The target is chorismate mutase from Actinomycetaceae, possibly one domain of it: MSGEGAQRHAEEERCTAELGALRARLDVLDSQLIELLGQRKQVTDAVGRLKDRYRLPARDMAREGVQHARIAELARAVGLDPEFAVRVHNVITSRAVADHQRISRASRAAQVDGDEREAGRAGAD
The starting binder is a 63-residue minibinder: SERERDARIIARLFRLWAEANREELGVTPEEVERIARLQEEDEERFFRELRRYGLEDFLGWLN

A model of the two together, with the target as the first chain:
Amino acid sequence: MSGEGAQRHAEEERCTAELGALRARLDVLDSQLIELLGQRKQVTDAVGRLKDRYRLPARDMAREGVQHARIAELARAVGLDPEFAVRVHNVITSRAVADHQRISRASRAAQVDGDEREAGRAGAD
Amino acid sequence: SERERDARIIARLFRLWAEANREELGVTPEEVERIARLQEEDEERFFRELRRYGLEDFLGWLN
Repeated sequence: MSGEGAQRHAEEERCTAELGALRARLDVLDSQLIELLGQRKQVTDAVGRLKDRYRLPARDMAREGVQHARIAELARAVGLDPEFAVRVHNVITSRAVADHQRISRASRAAQVDGDEREAGRAGAD
Repeated sequence: SERERDARIIARLFRLWAEANREELGVTPEEVERIARLQEEDEERFFRELRRYGLEDFLGWLN
């Protein structure tokens, strides 16, 4: 192995080590992102149950406009493309709305089942 | 219980929202705390107090 071959091999090992370190940093960041999404979901589930009890709309279009502007502002502050950040946020909020609709459907099903048991009990008695 | 945990989450969110908007809302910290406790004690009164103080924007903030 020539001196050039040994030097090329050493550079390849350093590059591989640097990529490995960067990938480890990305894994930590991804874990933190997922943890935050989990925490966010606990909050939006609580909100969804509250909205269902009081028959509040799952989606408020006026407030979504305000939130889009706020997300864009936050993105600019950290050097992130505002349109990208808003698209990511929309994916997250669209899932929350779907979860709220699922909560509402489950609540309505439980109410119908309870009403049928009450009616059946009265009729049988 | 889920209902009690939800109430604590929403009360905490209300406190955070009210502090972030304090100058616009014109409410005192004491009023914020009293209303926040209602979420844990009497949810119907919580909603009545939101309407009474013009704080219903909080519900839109929760999206």
Nothing described here was made or tested in a laboratory; the structures and the binding effects are all computed predictions.

The first variant carried L to N at position 13, in the binder's helix 1. By the score it was superior to the starting design, and it became the reference. L13 had rested against the target's V43, and N13 kept that contact while the binder's N63 gained a backbone hydrogen bond to R40. Perhaps a smaller polar side chain suits this spot better than a greasy one.

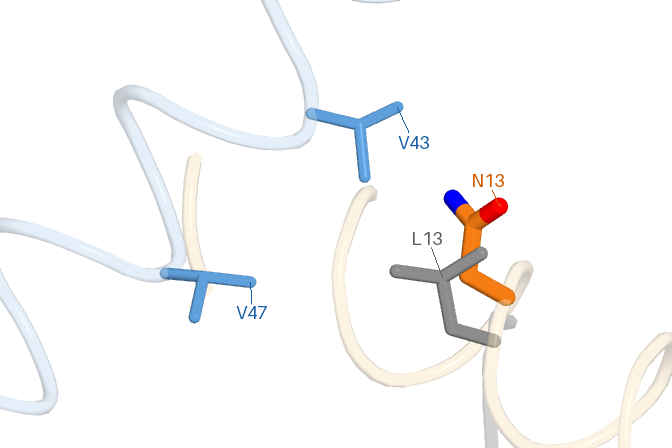
L13N in close-up, with the old side chain in gray, the new one in orange and the target's V43 and V47 in blue. Only one of the repeated predictions is pictured each time, with dashes for its possible hydrogen bonds; only those that persist from model to model count as bonds in the text.

Next came D to Y at position 57, in helix 4. Predicted binding was essentially unchanged, so the reference stayed as it was. D57 had only grazed the target's R63, whereas Y57 lay firmly against it. A likely reading is that the larger aromatic contact made up for losing a negative charge near an arginine, without adding anything beyond that.

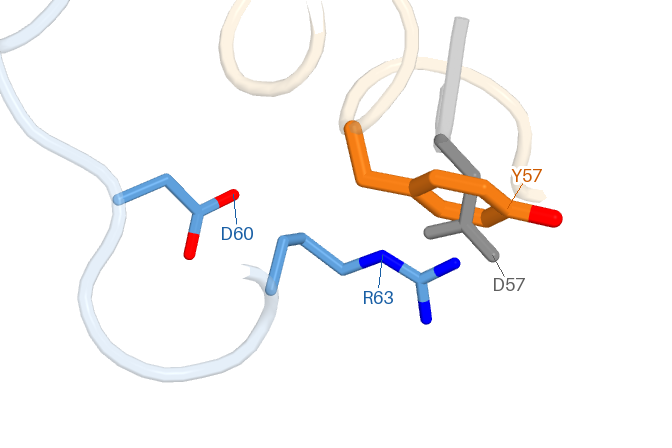
D57Y beside the target's D60 and R63.

At position 47, in helix 3, the edit was F to Y. Predicted affinity fell, and the edit was dropped. F47 had sat among the target's L50, Y54 and L56; Y47 kept the last two but lost L50. The added hydroxyl probably fits poorly in such a greasy setting. Some contacts elsewhere also went, including the one between the binder's R3 and the target's R53.

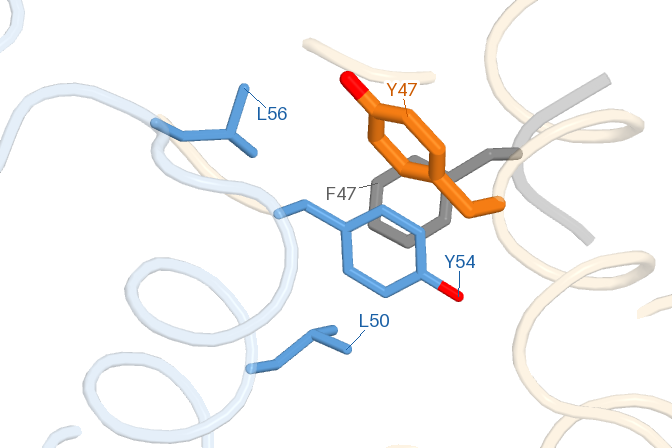
F47Y with the target's L50, Y54 and L56.

The following variant changed D to E at position 6, in helix 1. It was a poorer predicted binder than the reference and was not kept. D6 touched the target's A46 and formed a salt bridge with R49. E6 held on to both and even gained contact with R49, but nearby the binder's E2 lost its packing against R49 and I9 lost A46. The charge was the same, so the extra length may be what disturbed the neighbors.

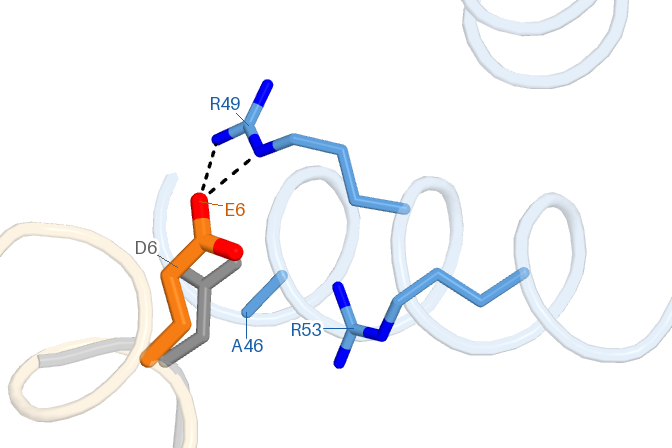
D6E and the target's A46, R49 and R53.

Then came E to S at position 43, in helix 3. Predicted binding was sharply reduced, and the reference stood. E43 had been doing several jobs at once: contact with the target's L50 and Y54, a salt bridge with R53 and a hydrogen bond to Y54. With S43, the model no longer placed the binder confidently, so there are no new contacts to read. Serine is short and uncharged, and could not be expected to replace that salt bridge.

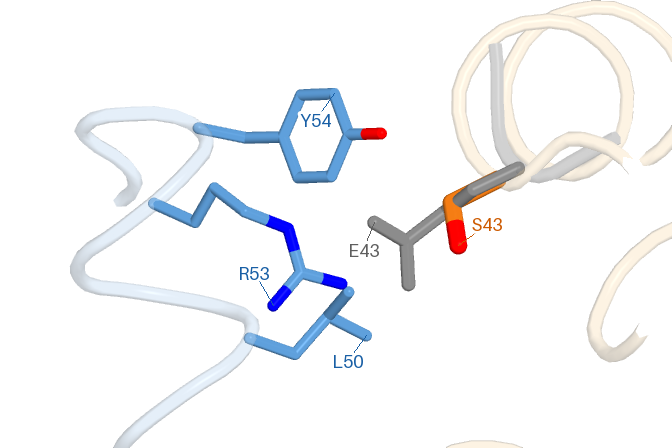
E43S near the target's L50, R53 and Y54.

I to F at position 9, in helix 1, was inferior by the score, and isoleucine stayed in the reference. I9 had nestled against the target's V43 and A46. F9 lost both and touched Q42 instead. The bulkier ring was probably too large for the space beside these two small side chains, so it gave up greasy partners for a polar one.

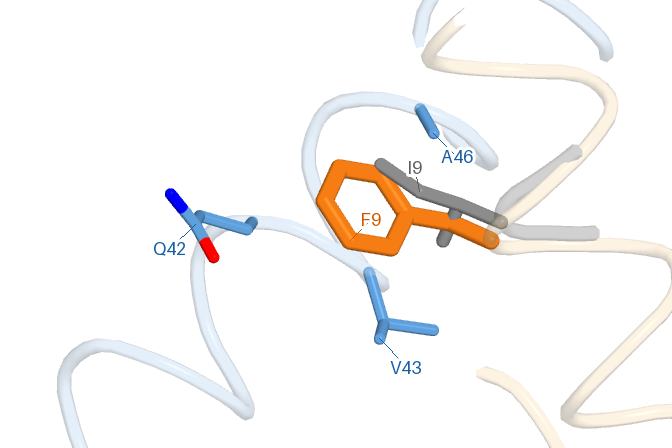
I9F with the target's Q42, V43 and A46.

Position 44, in helix 3, went from E to H. The score barely moved, and the edit was not carried forward. E44 had made only marginal contact with the target's Y54, while in the variant the backbone of H44 formed a hydrogen bond to it. Against that, the binder's W61 lost its contact with R63. With so little at stake at this position, a neutral result is unsurprising.

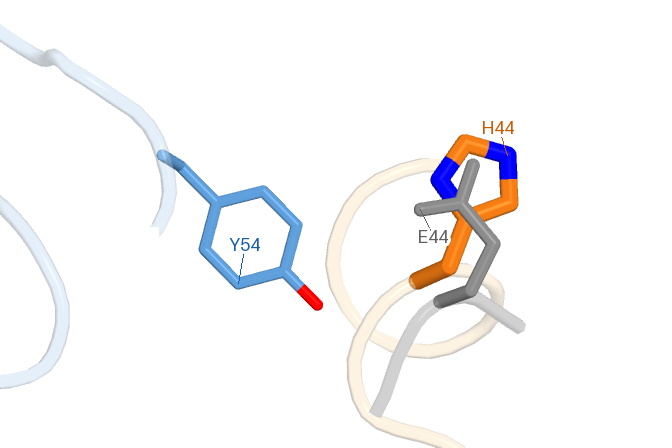
E44H and the target's Y54.

L to I at position 59, in helix 4, also left predicted affinity about level, and the reference kept its leucine. L59 had brushed lightly past the target's L50, K51 and L56; I59 settled more firmly on K51, and the binder's N63 picked up contact with T93. The two side chains are equally greasy and the same size, which may be why the swap mattered so little.

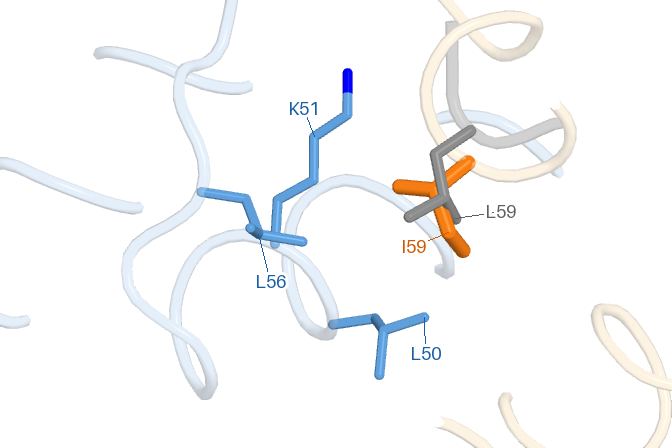
L59I with the target's L50, K51 and L56.

Position 43 was changed again, this time from E to F. The result was a poorer predicted binder, and glutamate remained. F43 still lay against the target's L50 and Y54 and added contact with R53, yet the salt bridge to R53 and the hydrogen bond to Y54 were gone. Bulk alone, it seems, does not make up for a negative charge facing an arginine.

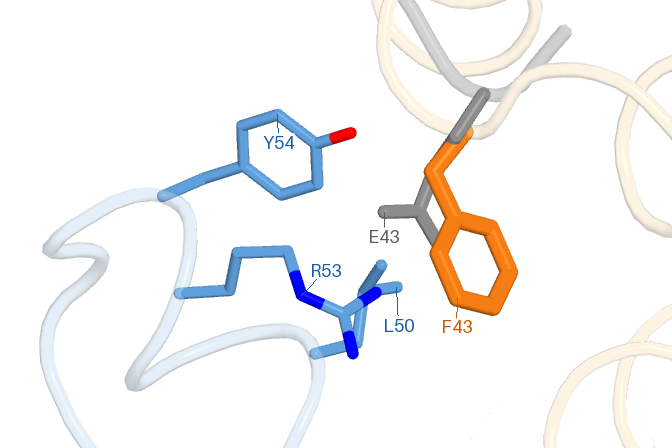
E43F with the target's L50, R53 and Y54.

The next edit, N to M at position 13, put a greasy side chain back where the reference now had asparagine. Predicted affinity decreased, and N13 stayed. Both residues touched the target's V43, so the listed contacts do not separate them. Still, leucine and methionine have now each ranked below asparagine here, which fits the idea that this spot favors a polar side chain.

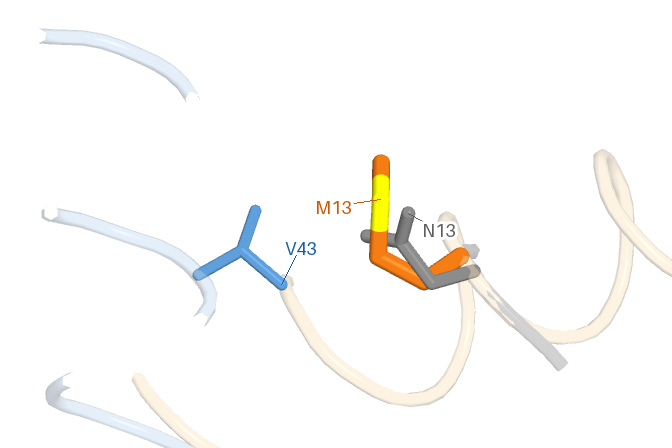
N13M and the target's V43.

D to N at position 6 removed a charge while hardly altering the side chain's size. Predicted binding dropped steeply, and the aspartate was retained. D6 had paired with the target's R49 and touched A46; with N6, the model lost confidence in where the binder sits. Since the two residues are so alike in size, the missing negative charge is the likeliest cause.

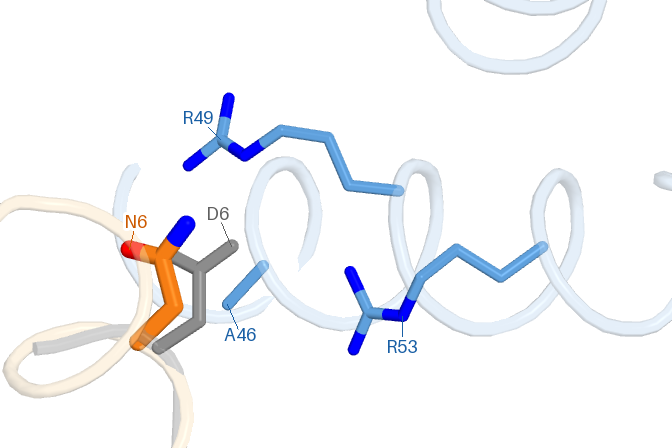
D6N, laid onto the earlier design's pose, with the target's A46, R49 and R53.

At position 47 the edit was now F to M. This variant was superior by the score and became the new reference, carrying L13N and F47M together. M47 kept contact with the target's L50 and Y54 but gave up L56. Elsewhere, the binder's I10 reached V47, and the backbones of L59 and W61 formed hydrogen bonds to K51 and Q67. Methionine is greasy but more flexible than phenylalanine, which may let it settle better here.

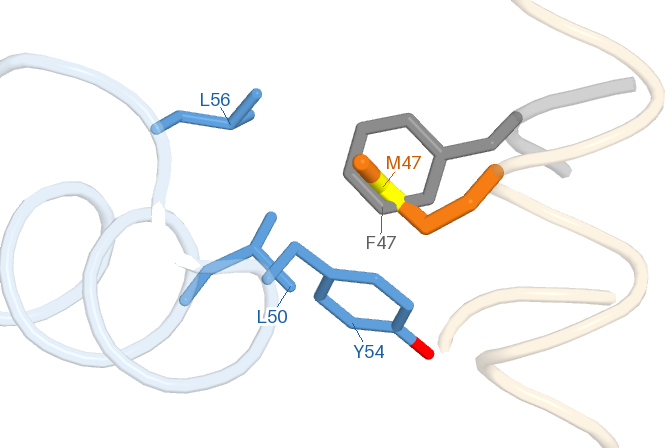
F47M with the target's L50, Y54 and L56.

Helix 2 came into play with Q to R at position 39. The variant ranked below the reference, and glutamine was kept. Q39 had only skimmed the target's L50. R39 placed a positive charge close to the target's R53, and repulsion between the two offers a simple explanation for the loss.

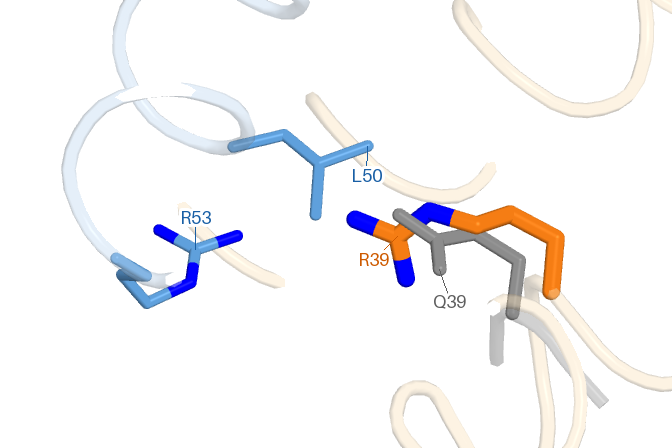
Q39R with the target's L50 and R53.

R to S at position 3, in helix 1, lowered predicted affinity, so the arginine stayed. This may look odd, because R3 also sits near R53 and the two carry like charges. But R3 rested against R53 as well, while S3 had no lasting contact with the target. The packing of the long side chain may be worth more than the repulsion costs.

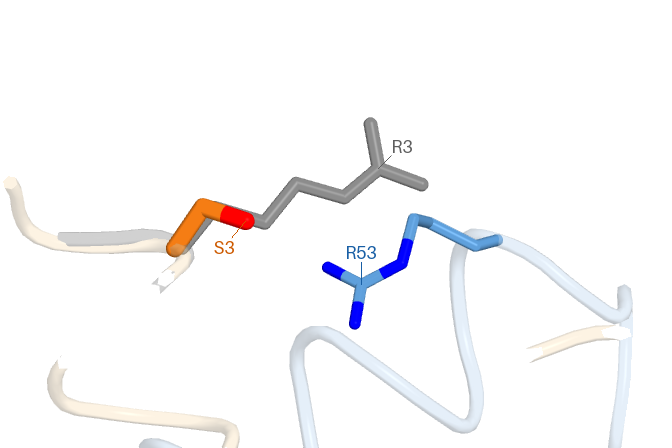
R3S and the target's R53.

Position 39 then changed from Q to M. Predicted binding improved, and the reference now held L13N, F47M and Q39M. Where Q39 had merely skimmed the target's L50, M39 lay squarely against it, a natural match of one greasy side chain with another. The gain came even though the backbone hydrogen bond from the binder's L59 to K51 disappeared.

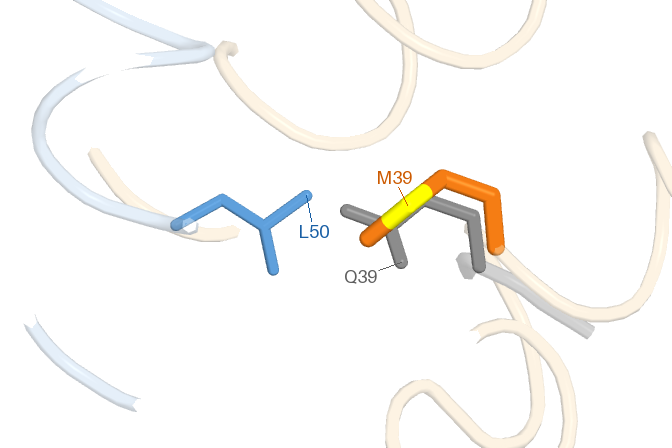
Q39M and the target's L50.

N to F at position 63, in the loop at the binder's end, produced no real change in the score, and asparagine was kept. N63 had made a backbone hydrogen bond to the target's R40 and another hydrogen bond to K51. F63 replaced these with broad contact across T44, V47, K51, A96 and H100. Polar bonds and greasy surface appear to have roughly balanced out.

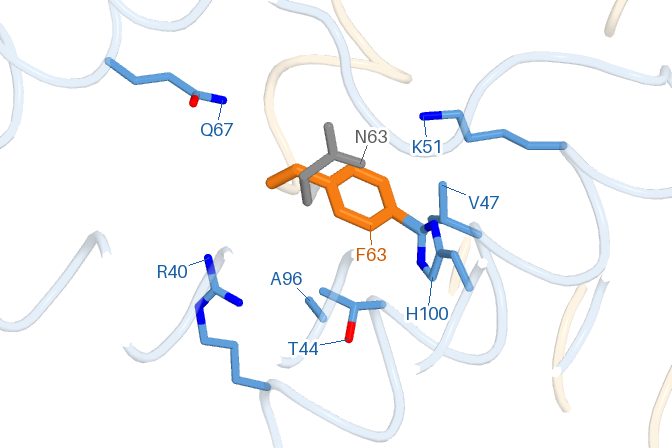
N63F with the target's R40, T44, V47, K51, Q67, A96 and H100.

The edit W to L at position 61, in helix 4, was another near tie, and tryptophan remained. W61 had met the target's Q67 through a backbone hydrogen bond; L61 touched the same residue by packing instead. The binder's N63 gained contact with T93 while L62 lost V43. These small exchanges seem to have canceled.

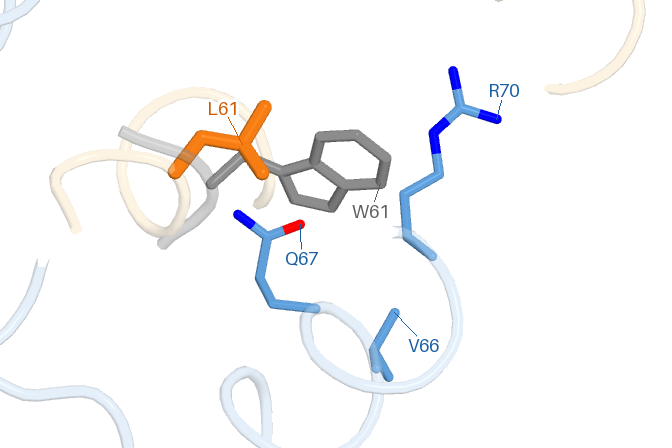
W61L with the target's V66, Q67 and R70.

Now M to F at position 47 restored the starting residue within the improved design. It was a poorer predicted binder, so methionine stayed. F47 recovered contact with the target's L56 while keeping L50 and Y54, yet the score still fell. More contacts did not mean a better rank, and the preference for methionine held with M39 in place.

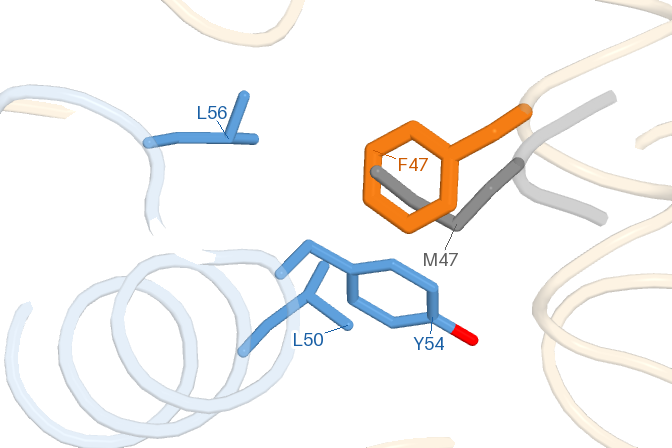
M47F with the target's L50, Y54 and L56.

I to E at position 9 reduced predicted binding, and the reference was left unchanged. I9 had touched the target's V43 and A46, whereas E9 kept only V43. A charged side chain gains little beside two greasy residues, which probably explains the drop.

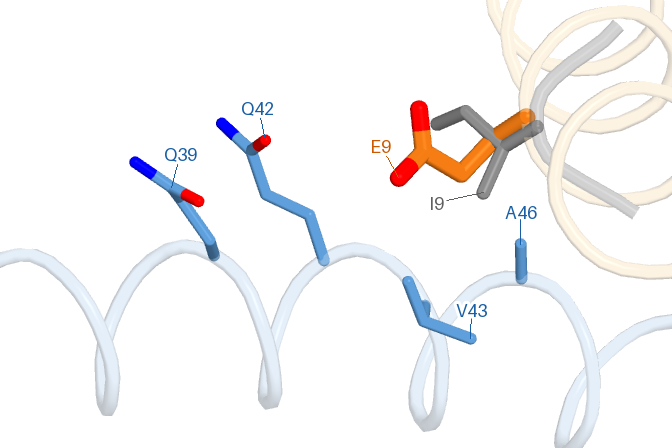
I9E with the target's Q39, Q42, V43 and A46.

The best design overall was therefore the one carrying L13N, F47M and Q39M, predicted to be a far better binder than the start, with a confidently modelled interface: SERERDARIIARNFRLWAEANREELGVTPEEVERIARLMEEDEERFMRELRRYGLEDFLGWLN

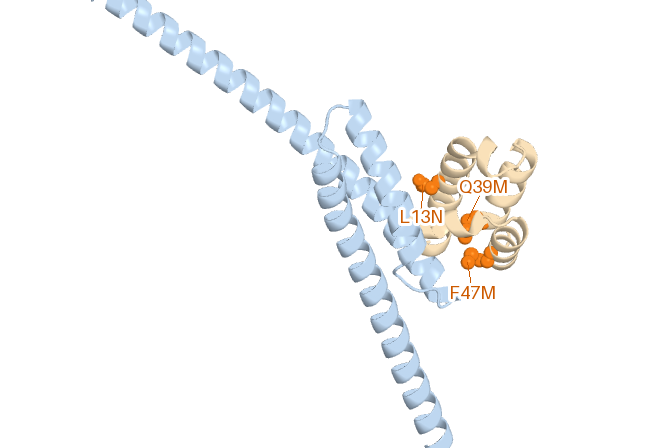
The whole final complex, with the target in pale blue, the binder in pale orange and the side chains that differ from the start as orange spheres.

What does this target want from a binder? The predictions favor negative charges facing its arginines. Position 6 needs a short acid opposite R49: losing the charge was severe, and lengthening the side chain also cost something. Position 43 needs glutamate, which pairs with R53 and bonds to Y54; neither a small polar residue nor a large aromatic one replaced it.

Between these charges, the target offers greasy patches that reward a good fit. Isoleucine suits position 9, beside V43 and A46, better than a bulky ring or a charge. Methionine is favored at positions 39 and 47, around L50 and Y54, where added positive charge (at 39) and aromatic rings (at 47) ranked lower. Position 13 is the exception: although it touches V43, asparagine outranked both greasy residues tried. At position 3, a long arginine is preferred to serine despite sitting near R53.

Positions 44, 57, 59, 61 and 63 tolerated the single change tried at each, so they look like places to adjust other properties. E2, I10 and L62 also touch the target in the final model, but they were never varied, so their importance remains open.